# Refining a minibinder against an Akkermansia repeat protein

The target was a tetratricopeptide repeat protein from Akkermansia, possibly a single domain of it, and the binder was a helical miniprotein of 88 residues.

Target sequence: GNAEAQRRLGYCYFWGEGIREDKQEAVKWYRLAADQGNAEAQRRLGYFYFWGEGIREDKQEAVKWYRLAADQGNAEAQWRLGDCYFFGHGVGKNKREAVNWYFLSAEKGNAEAQRRLGACFYFGHGVAKNRQEAIRWYRLAAEQGNSVAISMLKKLGVM

Starting binder: SNRRDLEEIVKKFDDFYKYVQEQRERARRIRDRRERERIRRELIRLGEALAKQTLEYILKADREEDHEIKDRLTELLMEIEWLISSLR

A model of the two together, with the target as the first chain:
């Protein structure tokens, strides 16, 4: 039963914390929690399918699990789903869709998403180029210590 | 050349990925929490340095309107960032 307990048991098997590491067993426990709607477990399961960790790689399946977590507002799942759309991993390439997911994650304060959104406005990915908007998002990521955003602001002469 | 820049980043990311896996395996045998944390921080620092270099090459490719190389370097930057995020 308890989805959070299942997620925590998956964590223990994945890292070998208090038990012998077993990534295939970890995936089983995360799957049980994810099936019950635990967003963090759904995000982790997406990661496992994306990279083939403890289970055969399947990027289409990864996107399905990321989407479930992202729909629940999981900020990391949102920017990872955005990357999937940006590059066409497990879904058809769609940079406008990527920007939409980055925006949702960035508004929650996720620095990785803020950095990505900055780049989208700087390079014109999925949105029209807008230097002022790019700098605004890069600054938010840089304030959180995102090193790529910091480097970009320095190169633009605004830091 | 921009092709050479891309090949350099590809090689460095492959080496970094292998190094991360080796250090994660080594860290599992270390009981000292402070030492495990030191290893984690060093891996993040190395990843961030690679990300910065990749960004420099992206900007160069962008200035030269080399869209193919820019796109491939952009994907590599995001893969580097996925790996760094997994270390946090």
């Amino acid at each position: 039963g308890n989805a959070e307990a299942q997620r925590r048991l998956g964590y223990c098997y994945f890292w070998g914390e208090g038990i012998r590491e077993d990534k295939q067993e970890a995936v089983k426990w995360y799957r049980l929690a994810a099936d019950q709607g635990n967003a963090e477990a759904q995000r982790r399961l997406g990661y496992f399918y994306f990279w083939g960790e403890g289970i055969r790689e399947d990027k289409q399946e990864a996107v399905k699990w990321y989407r479930l977590a992202a729909d629940q507002g999981n900020a990391e799942a949102q920017w990872r789903l955005g990357d999937c759309y940006f590059f066409g991993h497990g879904v058809g390439k769609n940079k406008r869709e990527a920007v939409n997911w980055y925006f949702l994650s960035a508004e929650k304060g996720n620095a990785e998403a803020q950095r990505r959104l900055g780049a989208c406005f700087y390079f014109g990915h999925g949105v029209a180029k807008n230097r002022q908007e790019a700098i605004r998002w890069y600054r938010l990521a840089a304030e959180q210590g995102n090193s790529v955003a910091i480097s970009m602001l320095k190169k633009l002469g605004v830091m | 050349s921009n092709r050479r820049d891309l090949e350099e980043i590809v090689k460095k990311f492959d080496d970094f990925y292998k190094y991360v896996q080796e250090q994660r395996e080594r860290a599992r045998r270390i009981r000292d929490r402070r030492e495990r944390e030191r290893i984690r921080r060093e891996l993040i620092r190395l990843g961030e340095a690679l990300a910065k270099q990749t960004l420099e090459y992206i900007l160069k490719a962008d200035r030269e309107e080399d869209h193919e190389i820019k796109d491939r370097l952009t994907e590599l930057l995001m893969e580097i960032e996925w790996l760094i995020s997994s270390l946090r």

The site ran across the target's repeated helices and was rich in aromatic and charged side chains. Binder Trp82 sat among target Tyr47, Phe50, Trp51, Tyr66, Trp79 and Arg80, and hydrogen-bonded to Asp83. The binder's second helix lay against target Phe123 and the stretch from Ser147 to Lys155, while its first helix reached target Trp15 and Glu21.

All structures and all shifts in binding described here were computed, not measured. Each step applied a set of changes to the best design so far, called the reference.

## Step 1: p.Glu75Arg, p.Leu77Arg and p.Arg88Gln

Binder Glu75 lay against target Phe87 and hydrogen-bonded to His89. Binder Leu77 touched target Val148, and binder Arg88 formed a salt bridge with target Glu112. When these three changes were made, predicted binding fell sharply.

The binder could no longer be placed reliably on the target. Two new arginines near an already basic surface may have been unfavorable, but there were no dependable contacts to check this against.

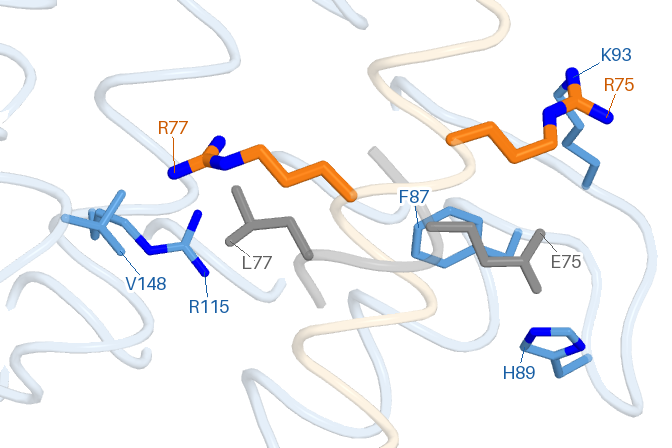
Binder changes p.Glu75Arg and p.Leu77Arg near target Phe87, His89 and Val148, with old side chains in gray, new ones in orange and target residues in blue. Only one of the repeated predictions is pictured each time, with dashes for its possible hydrogen bonds; the text goes by what most predictions agree on, which may be fewer bonds.

## Step 2: p.Arg24Glu, p.Glu75Gln and p.Glu81Met

Binder Arg24 rested on target Trp15, and Glu75 met target Phe87 and His89. Binder Glu81 paired with target Arg115 and Arg116, although it also lay near the like-charged Glu112. The variant emerged as a far weaker predicted hit than the reference.

Its position on the target was again uncertain. Methionine cannot form salt bridges, one plausible cost among three simultaneous changes in charge.

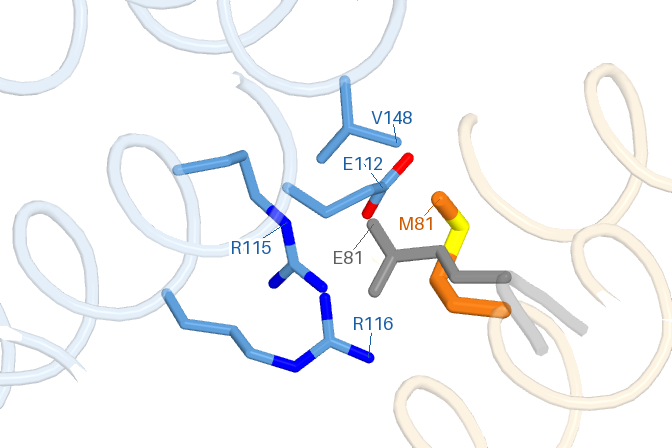
Binder change p.Glu81Met near target Glu112, Arg115 and Arg116.

## Step 3: p.Arg28Ile, p.Leu55Met and p.Leu77Val

Binder Arg28 formed a salt bridge with target Glu21. Binder Leu55 nestled against target Val148, Ser151 and Met152, and Leu77 also reached Val148. On evaluation, the resulting binder was predicted to be much looser than the reference.

Ile28 still touched target Glu21 but could not pair with its charge. Met55 lost target Ser151, Val77 made no lasting contact, and binder Trp82 lost target Tyr47. These small losses may have added up.

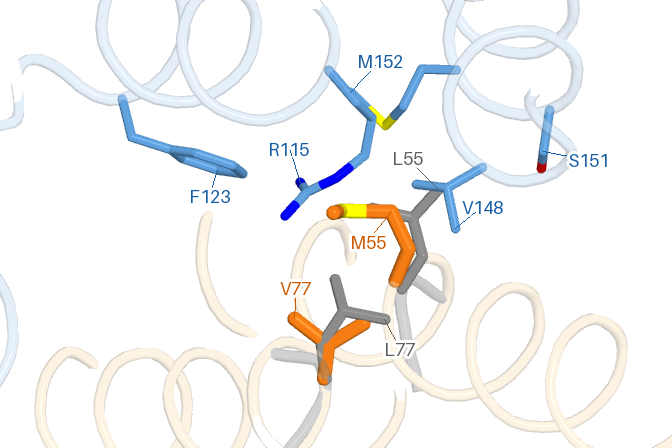
Binder changes p.Leu55Met and p.Leu77Val near target Val148, Ser151 and Met152.

## Step 4: p.Arg40Lys, p.Glu56Asp and p.Glu79Asn

Binder Glu56 formed a salt bridge with target Lys155, whereas binder Arg40 and Glu79 had no persistent partners on the target. Relative to the reference, these changes made a better binder in the prediction, and all three were carried forward.

Asp56 kept the salt bridge with a shorter side chain, Asn79 settled against target Trp51, and Lys40 made no regular contact. A less flexible acid and an added contact could both have helped, but neither was tested alone.

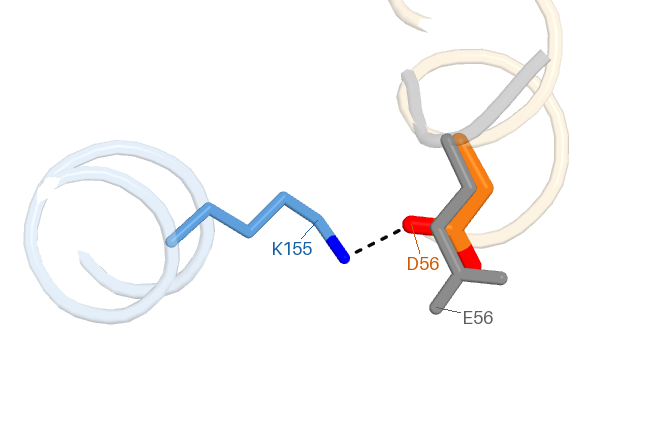
Binder change p.Glu56Asp beside target Lys155.

## Step 5: p.Tyr17Lys, p.Arg33Lys and p.Leu55Tyr

Binder Tyr17 only grazed target Glu53, Arg33 had no stable contact, and Leu55 now lay against target Ser151 and Met152. The modeled complex suggested that these changes loosened binding, so the reference stayed.

Neither lysine engaged the target. Tyr55 hydrogen-bonded to target Tyr138 and touched Val148 and Met152, but binder Glu48 lost target Ser147 and Leu77 lost target Val148. The larger ring may have gained its contacts at its neighbors' expense.

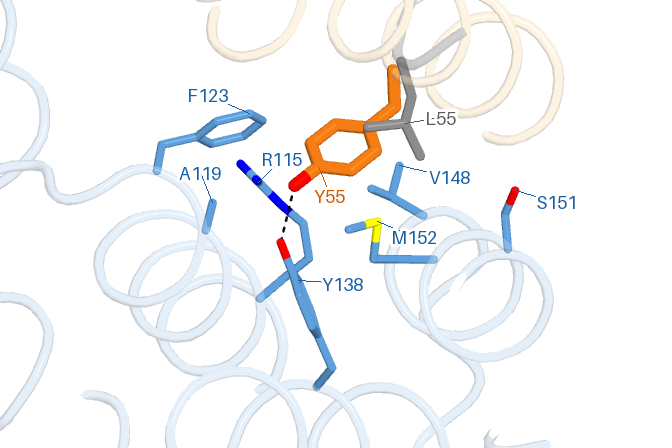
Binder change p.Leu55Tyr near target Tyr138, Val148 and Met152.

## Step 6: p.Leu59Arg, p.Met78Leu and p.Ser86Lys

Binder Leu59 contacted target Phe123, Met152 and Lys155, and binder Met78 contacted target Phe86, Phe87 and Arg116. Binder Ser86 brushed target Tyr47 and Arg80. This mutant was expected to bind far less avidly than the reference.

Arg59 lost target Phe123 and Leu78 lost target Phe86, although Lys86 gained a salt bridge with target Glu53. A positive charge in a largely hydrophobic spot, next to target Lys155, was a likely liability.

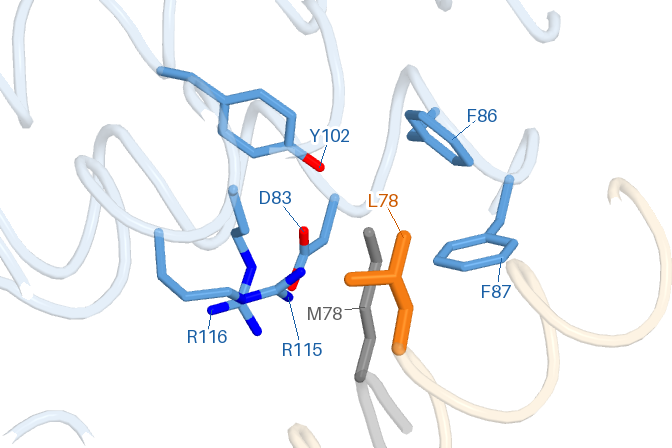
Binder change p.Met78Leu near target Phe86, Phe87 and Arg116.

## Step 7: p.Arg28Met, p.Asp71Glu and p.Ser86Ile

Binder Arg28 paired with target Glu21, Asp71 skimmed target Phe87, and Ser86 lightly touched target Tyr47 and Arg80. With these changes, computed binding stayed about level, and the reference was kept.

Met28 traded the salt bridge for contact with target Trp15. Glu71 paired with target Lys93 and Lys95, and Ile86 leaned on target Trp15 and Tyr47. Either gains and losses balanced, or these contacts mattered little.

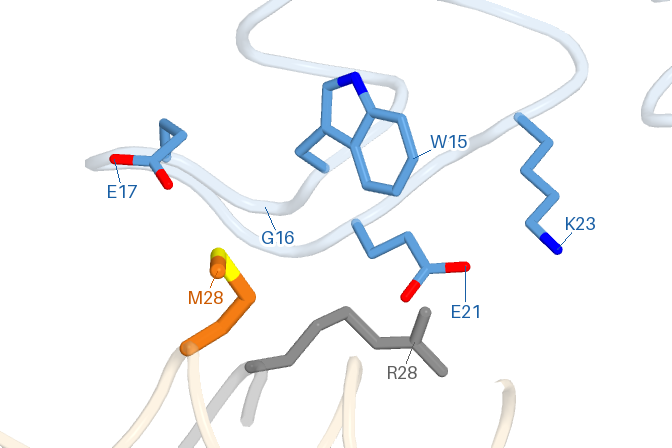
Binder change p.Arg28Met near target Trp15 and Glu21.

## Step 8: p.Leu55Phe, p.Glu75Met and p.Leu77His

Binder Leu55 touched target Ser151 and Met152, Glu75 met target Phe87 and His89, and Leu77 rested on target Val148. This combination gave a much weaker predicted hit than the reference.

Phe55 spread across target Ala119, Phe123, Val148 and Met152. However, Met75 could not keep the hydrogen bond to target His89, His77 made only glancing contacts, and binder Met78 lost target Phe86 and Arg116. Extra hydrophobic contact apparently did not make up for disturbing the third helix.

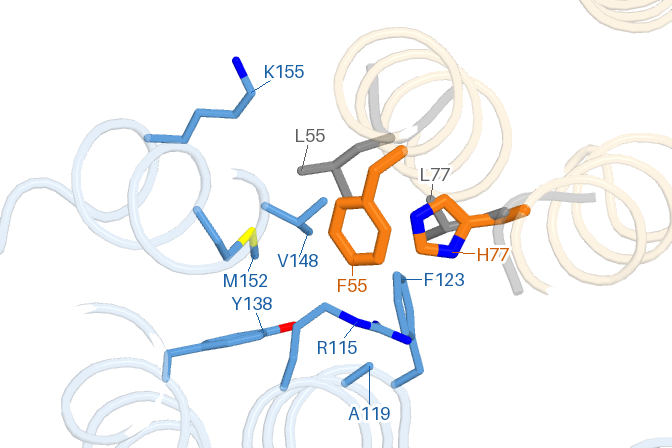
Binder changes p.Leu55Phe and p.Leu77His near target Phe123, Val148 and Met152.

## Step 9: p.Lys52Gln, p.Asp56Met and p.Glu81Gln

Binder Lys52 lay on target Ser147, Asp56 paired with target Lys155, and Glu81 paired with target Arg115 and Arg116. The resulting binder was modeled as far looser than the reference.

Gln52 hydrogen-bonded to target Ser151, but Met56 and Gln81 scarcely reached the former partners, and binder Arg88 lost its salt bridge to target Glu112. Neutralizing two acids that faced basic residues probably contributed.

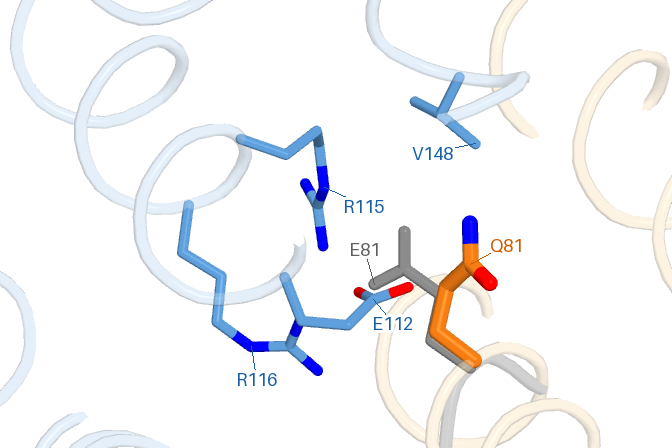
Binder change p.Glu81Gln near target Glu112, Arg115 and Arg116.

## Step 10: p.Leu55Asn, p.Asp62Phe and p.Glu81Asp

Binder Leu55 contacted target Ser151 and Met152, Asp62 lay against target Phe123, and Glu81 bridged to target Arg115 and Arg116. Compared with the reference, the changes made a much poorer predicted binder.

Asn55 touched target Val148, and Phe62 touched target Tyr122 and Phe123. Asp81 kept both salt bridges but no longer packed against target Arg115, and binder Met78 lost target Phe86. Reach may have mattered as well as charge at position 81, though the other changes could share responsibility.

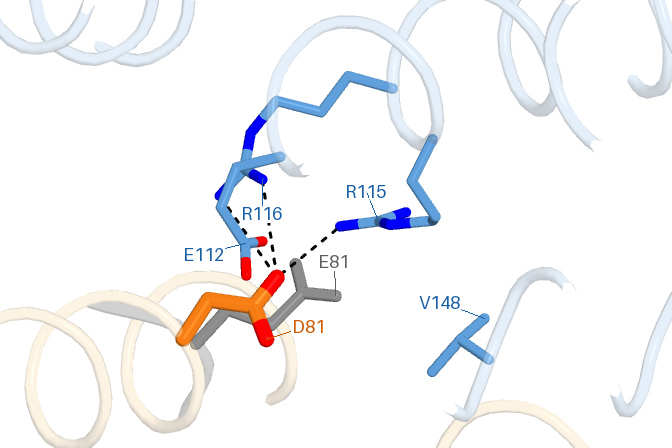
Binder change p.Glu81Asp near target Arg115 and Arg116.

## Step 11: p.Gln21Arg, p.Lys52Val and p.Leu55Asn

Binder Gln21 had no consistent partner, Lys52 touched target Ser147, and Leu55 touched target Ser151 and Met152. The model indicated that these changes tightened binding, and the variant became the reference.

Val52 fitted against target Ser147, Val148 and Ser151, while Asn55 touched Val148. Binder Leu59, Lys70 and Thr74 gained target Tyr122, Phe123 and Phe87, respectively, although Leu77 lost target Val148. Arg21 sat near the like-charged target Lys23, an unlikely source of benefit. Compact side chains at 52 and 55 may have seated the helix better. Since Asn55 had also appeared in step 10, its effect could not be judged apart from its companions.

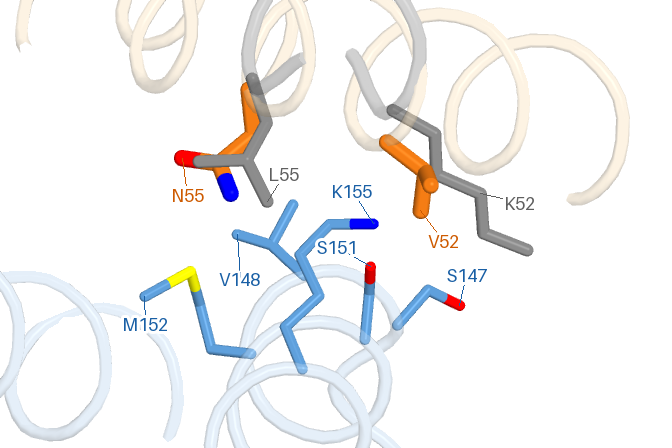
Binder changes p.Leu55Asn and p.Lys52Val near target Ser147, Val148 and Ser151.

## Step 12: p.Arg28Ala, p.Asp62Tyr and p.Met78Val

Binder Arg28 paired with target Glu21, Asp62 touched target Phe123, and Met78 lay against target Phe86, Phe87 and Arg116. The mutant was expected to bind about as avidly as the reference, which was retained.

Ala28 gave up the salt bridge, and Val78 touched only target Asp83 and Phe87. Tyr62 contacted target Tyr122 and Phe123 and hydrogen-bonded to Lys129. Together with new polar contacts elsewhere, this may have offset the losses.

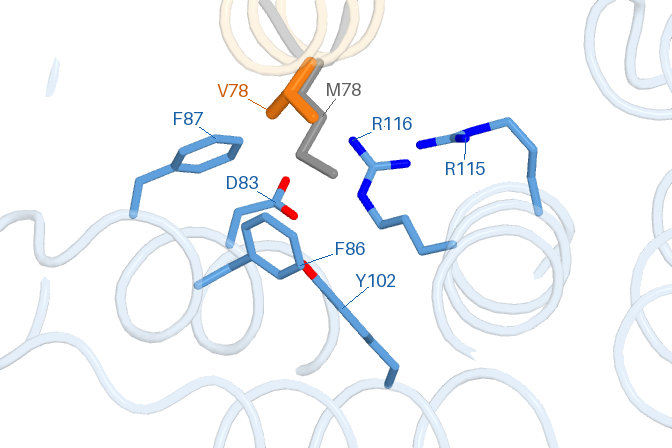
Binder change p.Met78Val near target Asp83, Phe86 and Phe87.

## Step 13: p.Glu25Leu, p.Asp56Ser and p.Glu81Arg

Binder Glu25 sat near the like-charged target Glu21, Asp56 paired with target Lys155, and Glu81 paired with target Arg115 and Arg116. With these changes in place, predicted binding went down.

Leu25 made no lasting contact, Ser56 held target Lys155 by only a hydrogen bond, and Arg81 switched to target Glu112. Binder Met78 also lost target Phe86 and Arg116. Relieving repulsion and making a new salt bridge seemingly did not repay what was given up.

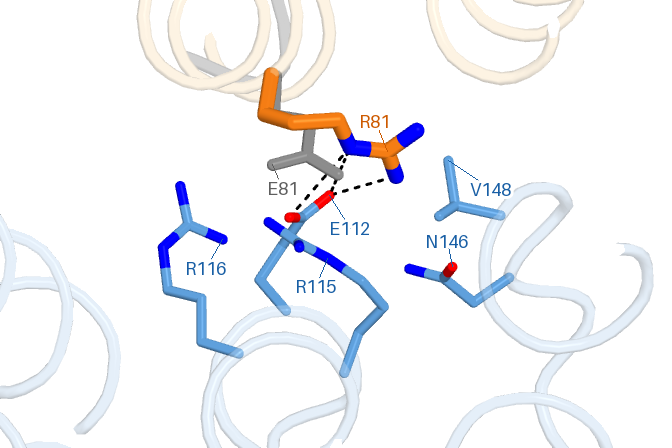
Binder change p.Glu81Arg near target Glu112, Arg115 and Arg116.

## Step 14: p.Tyr17Phe, p.Arg28Lys and p.Val52Thr

Binder Tyr17 grazed target Glu53, Arg28 paired with target Glu21, and Val52 fitted against target Ser147, Val148 and Ser151. The variant was a comparable hit in the prediction and was not adopted.

Phe17 had no stable contact, Lys28 preserved the salt bridge, and Thr52 met the same partners more lightly. These conservative changes largely kept shape and charge, which probably explained the similar outcome.

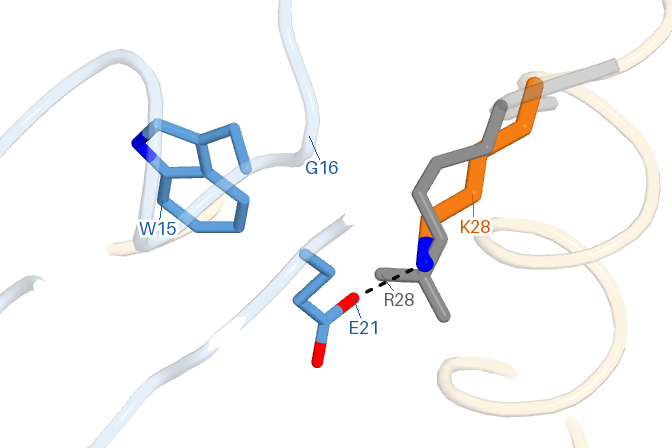
Binder change p.Arg28Lys near target Trp15 and Glu21.

## Step 15: p.Arg24Lys, p.Glu48Gln and p.Met78Phe

Binder Arg24 rested on target Trp15, Glu48 on target Ser147, and Met78 on target Phe86, Phe87 and Arg116. The resulting binder was predicted to be about as tight as the reference, which stood.

Lys24 only skimmed target Trp15, while Gln48 kept target Ser147. Phe78 retained all the methionine's partners and added target Asp83, suggesting that the patch had room for a ring.

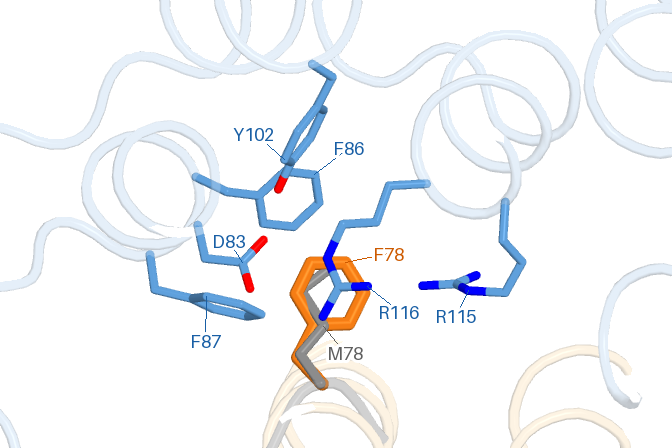
Binder change p.Met78Phe near target Asp83, Phe86, Phe87 and Arg116.

## The final design

The best design came from step 11 and carried p.Gln21Arg, p.Arg40Lys, p.Lys52Val, p.Leu55Asn, p.Glu56Asp and p.Glu79Asn. It was predicted to bind better than the starting binder, with a confidently modeled interface.

Final binder: SNRRDLEEIVKKFDDFYKYVREQRERARRIRDRRERERIKRELIRLGEALAVQTNDYILKADREEDHEIKDRLTELLMNIEWLISSLR

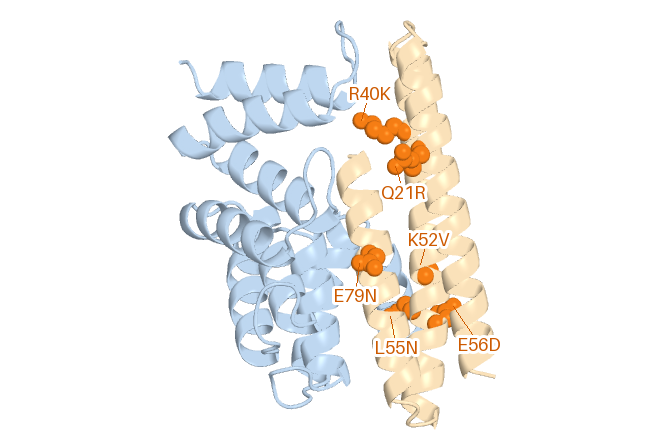
The final complex, with the target in pale blue, the binder in pale orange and side chains that differ from the start as orange spheres.

## What the predictions favored

Because changes came in groups, these preferences remained inferences. Binder Trp82 appeared to anchor the interface in the target's aromatic cluster, though it was never varied. The predictions favored glutamate at binder 81, facing target Arg115 and Arg116, and at binder 75, beside target His89. They also favored an acid at binder 56 for target Lys155, and leucine at binder 59 against target Phe123 and Met152. Every variant that replaced Glu75, Leu77 or Glu81 fared worse, although Leu77 had no steady target contact in the final design.

Near target Val148, the favored pairing was a small branched residue at binder 52 with asparagine at 55. Binder 78 accepted methionine, phenylalanine or valine against target Phe87, although the variant with leucine fared badly. Binder 28 could give up its salt bridge in some combinations.

The predictions argued against aromatic rings at binder 55, arginine at 59, 75 or 77, and neutralizing the acids that faced the target's basic residues. Added contacts alone were no guarantee of better predicted binding.